The target is a bacterial fatty-acid synthase.

Target sequence: MDKTNQYRQIVKQVITQYSHLKPSHGNIRLDTIFDEAQDRYGLMQVGWDRGKRVRGNLIYITLSGEKVIVEYDGMDSGITQDLIDNGIPEADIILAFVPQQDSQLSA

Starting nanobody, numbered sequentially along the chain: QLQLVESGGGLVQAGGSMRLSCAASRNDDLAYMGWHRQAPGKQRELVAKILGDRKTYADSVKGRFTISRDNTKNTVYLQMNSLKVEDTAVYYCAAFNLDDFRRYWGQGTQVTVSS

All structures described here, and every gain, loss or tie, are computed estimates rather than measurements.

The first design carries Y32R, and predicted affinity decreases sharply. In the starting binder, Tyr32 of CDR1 rests on target Ser77 and hydrogen-bonds to the backbone of target Asp76. With arginine the model finds no reliable binding arrangement, which suggests that this site tolerates charge poorly.

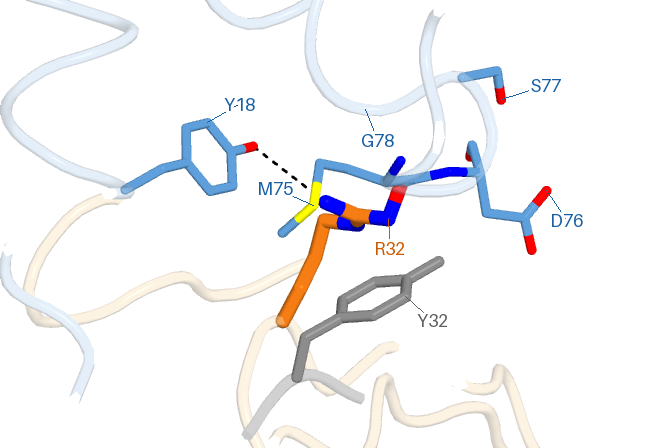
Y32R beside target Asp76 and Ser77, with the old side chain gray, the new one orange and target residues blue. These views use one predicted model apiece and draw its polar contacts as dashes; a bond that most other predictions lack is treated as absent in the text.

With R103S, predicted affinity increases, and the edit is carried forward. Arg103 in CDR3 lies against target Met75 and hydrogen-bonds to the Gly74 backbone, whereas serine touches and hydrogen-bonds to target Asp76. A small hydroxyl group appears to fit beside this carboxylate better than a long, flexible cation.

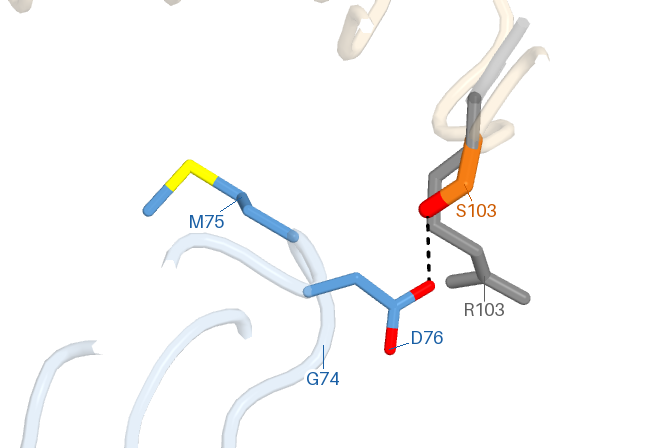
R103S with target Gly74, Met75 and Asp76.

F101I leaves the modelled interaction about as strong as in the best design so far, and is not kept. Phe101 in CDR3 covers target Gln45, Val54 and Leu58. Isoleucine reaches only Gln45, but the backbone of binder Leu98 gains a hydrogen bond to that residue, perhaps offsetting the lost packing.

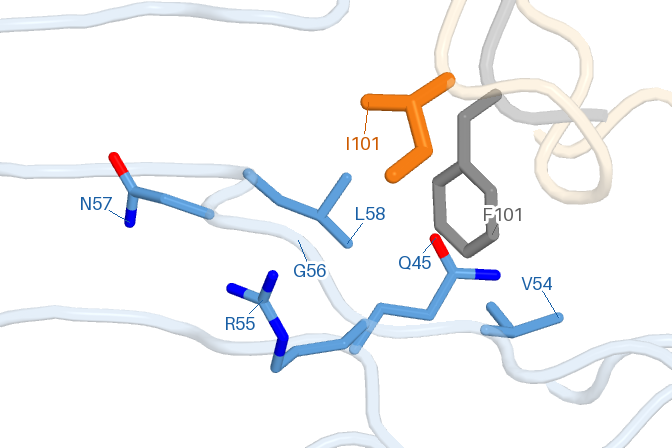
F101I with target Gln45, Val54 and Leu58.

The pair T56H/D99H is strongly disfavored by the calculation. In CDR2, His56 keeps threonine's hydrogen bond to target Asp82 but leaves target Gln81, which also loses its hydrogen bonds to binder Tyr57 and Asp59. In CDR3, His99 trades aspartate's hydrogen bonds with target Ser24 and His25 for a bond to target Asp49. Either disturbance could be responsible.

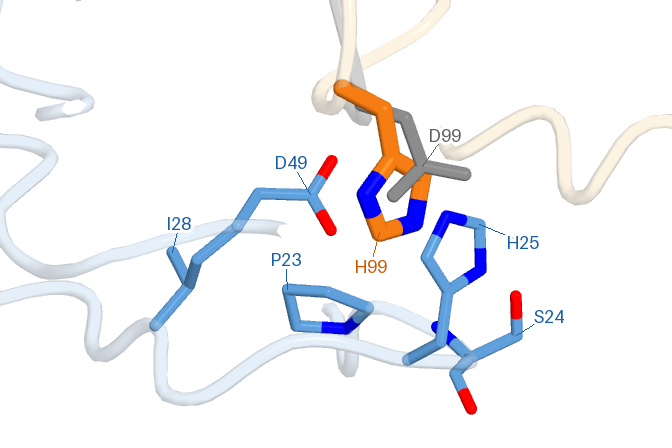
D99H among target Ser24, His25 and Asp49.

The design with L98K/F101E is much less likely to bind, by the model. Binder Leu98 normally sits on target Pro23, and Phe101 on the patch around target Leu58. The variant cannot be placed with confidence, plausibly because charges now face largely nonpolar surfaces that cannot repay their loss of water.

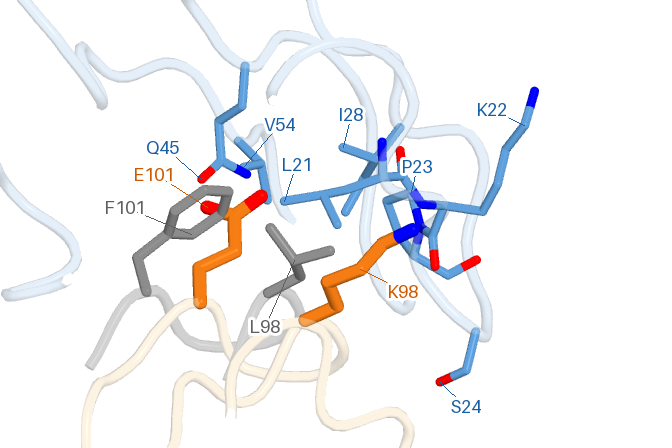
L98K/F101E laid onto the earlier design's pose, near target Pro23, Gln45 and Val54.

D99Q makes little difference to predicted affinity, so aspartate stays. Glutamine still leans on target His25 but gives up the hydrogen bonds to it and to Ser24. Neither those bonds nor the negative charge seems essential.

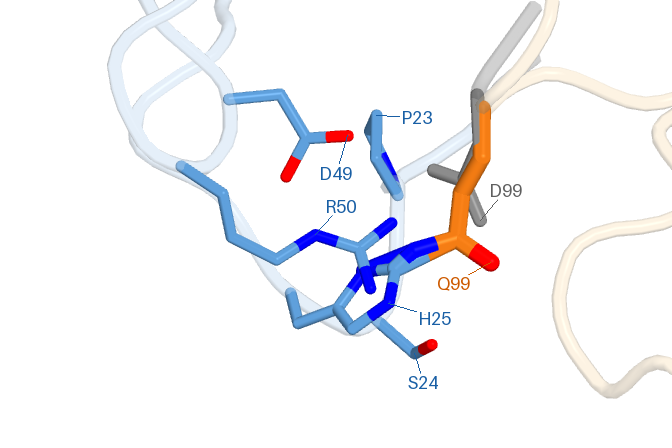
D99Q beside target Ser24 and His25.

Under K49L/L51D/R54D, the modelled interaction gets far weaker. Before these CDR2 edits, Lys49 hydrogen-bonds to target Tyr18 and the Ser77 backbone, Leu51 contacts target Tyr18 and Leu21, and both Lys49 and Arg54 form salt bridges with target Asp82. No dependable complex emerges afterward. Removing cations and adding carboxylates near Asp82 probably turns attraction into repulsion, though the edits cannot be separated.

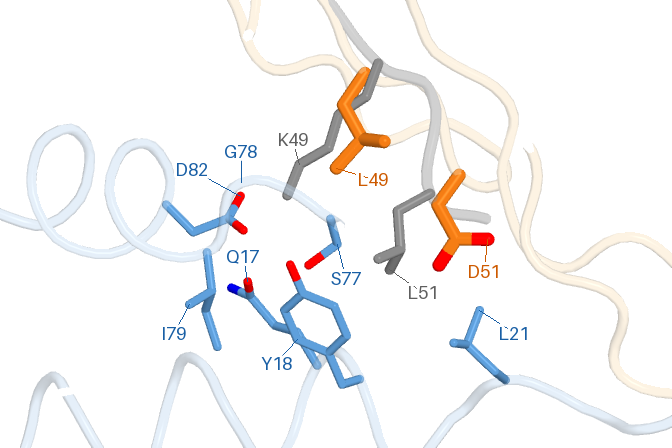
K49L/L51D superimposed on the earlier design's pose, with target Tyr18, Leu21 and Asp82.

T56Y comes out far behind in the prediction. Binder Thr56 fits against target Gln81 while hydrogen-bonding to Asp82. The tyrosine variant has no trustworthy placement, and its ring may simply be too large for the space beside this target helix, a reading that also fits the histidine design.

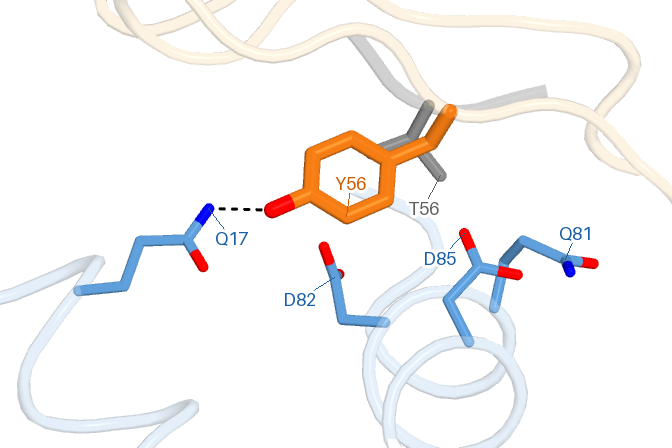
T56Y beside target Gln81, Asp82 and Asp85.

For Y32F/D53G/S103R, predicted affinity decreases. Lacking a hydroxyl, binder Phe32 loses the hydrogen bond to the target Asp76 backbone and lies on Met75 and Ser77. Binder position 53 makes no lasting contact either way. Arg103 forms a salt bridge with target Asp76, yet it undoes the favorable serine edit, which may explain part of the decline.

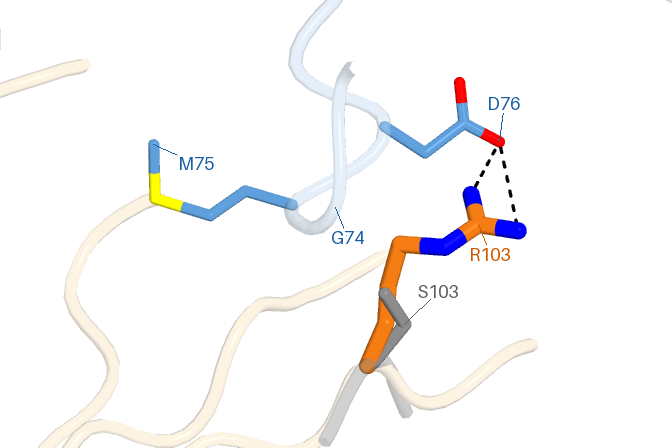
S103R with target Gly74, Met75 and Asp76.

R54T/A58Q finishes roughly level with the best design so far, which still carries only R103S. Threonine gives up the hydrogen bond from binder Arg54 to target Gln17 and its salt bridge with Asp82, while either residue at binder position 58 only grazes target Gln81. The arginine's contacts therefore look dispensable.

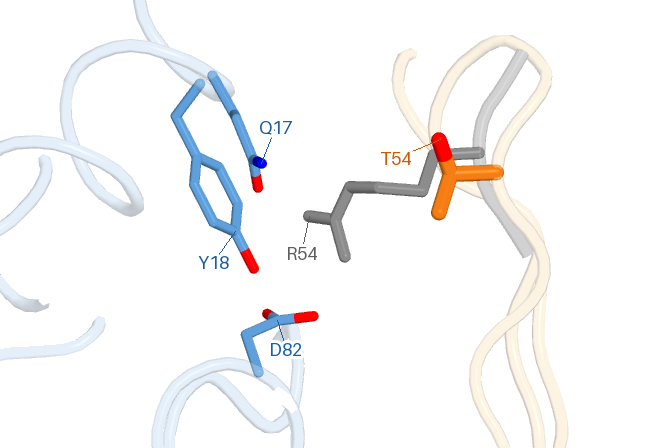
R54T with target Gln17, Tyr18 and Asp82.

Y32L/T56I is favored by the calculation, and both edits join R103S. Binder Leu32 forgoes tyrosine's hydrogen bond and nestles against target Tyr18, Met75 and Ser77. Ile56, branched like threonine, stays on target Gln81 without the bond to Asp82. Elsewhere, binder Lys49 gains a hydrogen bond to the target Gly78 backbone, and the backbone of binder Asp99 bonds to target Arg50. Better nonpolar fit may outweigh the lost bonds, but neither edit can be credited alone.

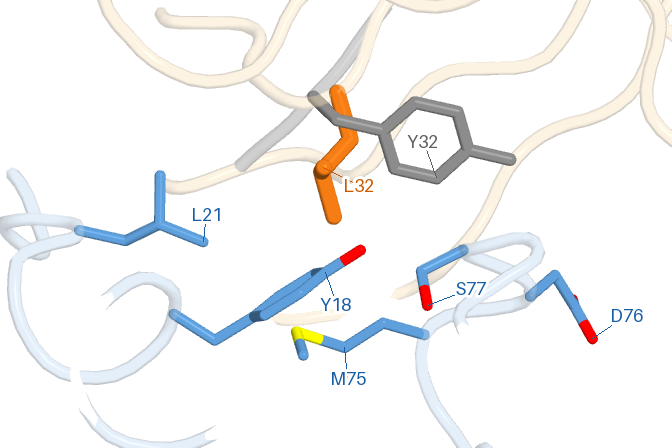
Y32L among target Tyr18, Met75 and Ser77.

With L32F, the modelled interaction gets weaker. Phenylalanine retains target Met75 and Ser77 but loses leucine's contact with Tyr18, and binder Lys49 no longer bonds to target Gly78. In this setting the flat ring seems to fit less well than a branched chain, even though binder Ala31 now reaches target Leu21.

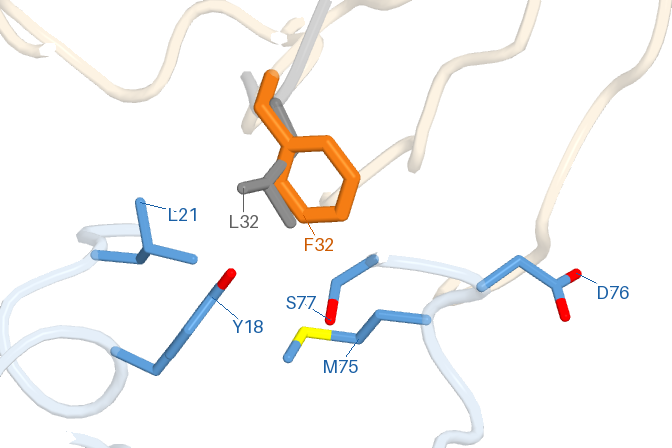
L32F with target Tyr18, Leu21, Met75 and Ser77.

Combining L32E/R54T brings a large decrease in predicted affinity. Binder Leu32 had been packed against target Tyr18 and Met75, and Arg54 hydrogen-bonded to target Gln17, but the model now settles on no convincing complex. Since R54T was tolerated earlier, the likelier cause is a carboxylate in a nonpolar site close to target Asp76.

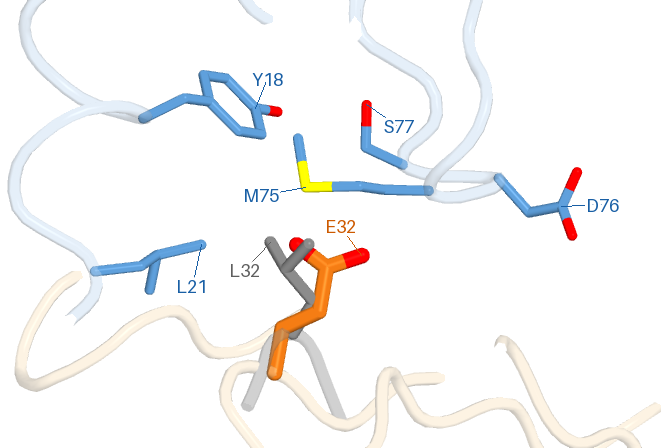
L32E laid onto the earlier design's pose, near target Tyr18, Met75 and Asp76.

F96M/D100I falls behind the best design so far in the prediction. In CDR3, Met96 touches target Met75 as phenylalanine does, and Ile100 reaches target Asp49 where aspartate had no stable partner. However, hydrogen bonds from binder Asp99 to target Arg50 and from binder Ser103 to target Asp76 disappear, possibly costing more than the added packing returns.

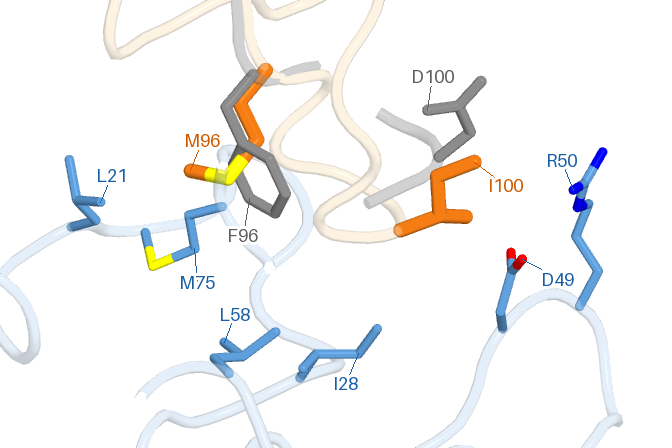
F96M/D100I with target Asp49, Arg50 and Met75.

K49A makes the nanobody far less likely to bind, by the model. Binder Lys49 ties together target Tyr18, the backbone of Ser77 and Gly78, and the Asp82 carboxylate. Alanine reaches none of them, and binder Leu46 and Tyr57 also lose contacts with target Gln81. This single edit points to the lysine as an anchor of the interface.

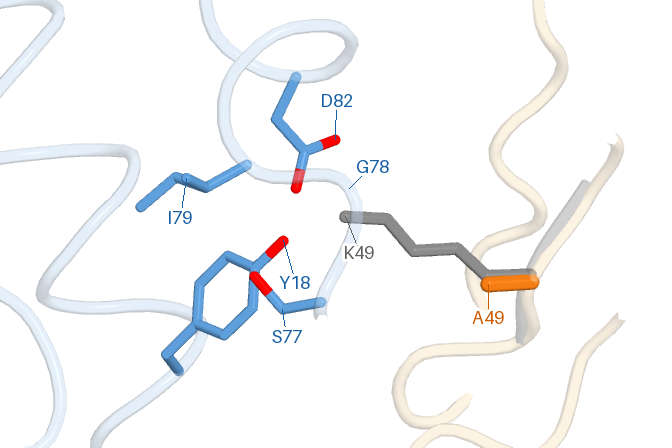
K49A among target Tyr18, Ser77, Gly78 and Asp82.

L32F/N97S/F101M comes out ahead in the prediction, and all three edits are kept. Binder Phe32 exchanges target Tyr18 for Asp76 while staying on Met75 and Ser77. Met101 preserves the ring's contacts with target Pro23 and Gln45 but not Ile28, and binder position 97 has no persistent contact before or after. The contacts do not explain the gain. Because L32F alone was disfavored, the benefit presumably comes from the other edits or from the combination.

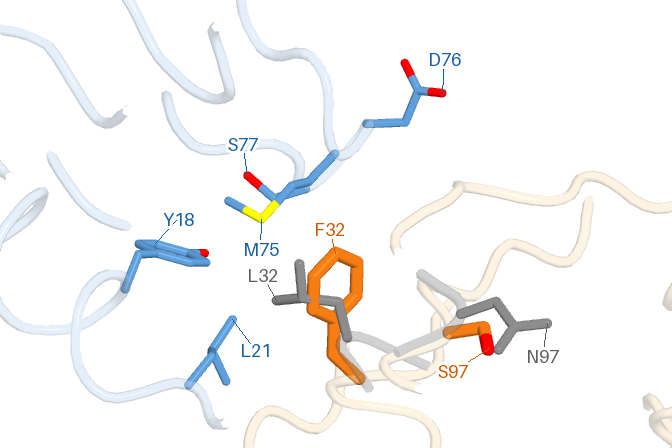
L32F/N97S with target Tyr18, Met75, Asp76 and Ser77.

With I56Y/D99E/M101N, the modelled interaction gets much weaker, and the edits are dropped. Beforehand, binder Ile56 meets target Gln81, Asp99 meets target Ser24 and His25, and Met101 meets target Pro23 and Gln45. The variant's placement is too uncertain to interpret. Tyr56 is the leading suspect, having been strongly disfavored alone, although the other edits may contribute.

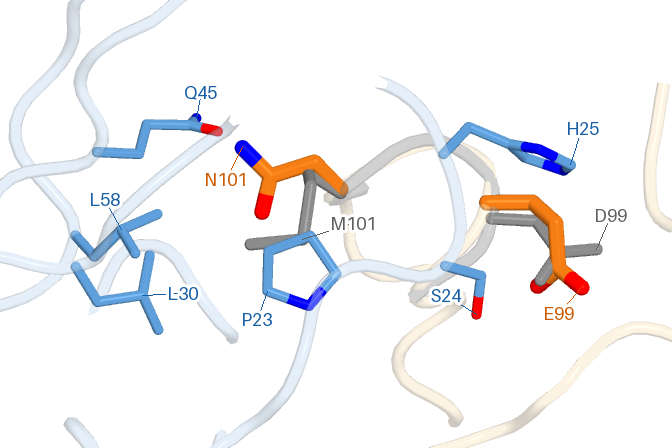
D99E/M101N superimposed on the earlier design's pose, near target Pro23, Ser24, His25 and Gln45.

The best design overall carries Y32F/T56I/N97S/F101M/S103R, and its predicted affinity is far higher than that of the start.

Its sequence is: QLQLVESGGGLVQAGGSMRLSCAASRNDDLAFMGWHRQAPGKQRELVAKILGDRKIYADSVKGRFTISRDNTKNTVYLQMNSLKVEDTAVYYCAAFSLDDMRSYWGQGTQVTVSS

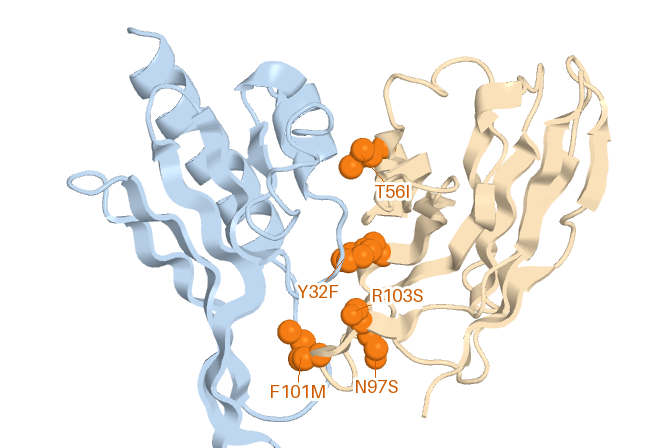
The whole final complex, with the target pale blue, the binder pale orange and side chains that differ from the start as orange spheres.

Against this target, the predictions favor a binder anchored by Lys49, whose amino group links target Tyr18, Ser77 and Asp82. Along target Met75 to Ser77, they favor a small hydrogen-bonding serine at binder position 103 and an uncharged, hydrophobic residue at 32, with leucine or phenylalanine depending on the accompanying edits. Binder position 56 suits a compact, branched side chain against target Gln81. Nonpolar residues at binder positions 51, 96, 98 and 101 complete the confidently modelled interface over target Tyr18, Met75, Pro23 and Gln45, although the evidence there comes mostly from combined edits. Binder positions 54 and 99 can lose their charges at little predicted cost.

The calculations argue against removing Lys49, placing a ring at 56, or putting either charge at 32, and probably against charges at 51, 98 and 101 as well.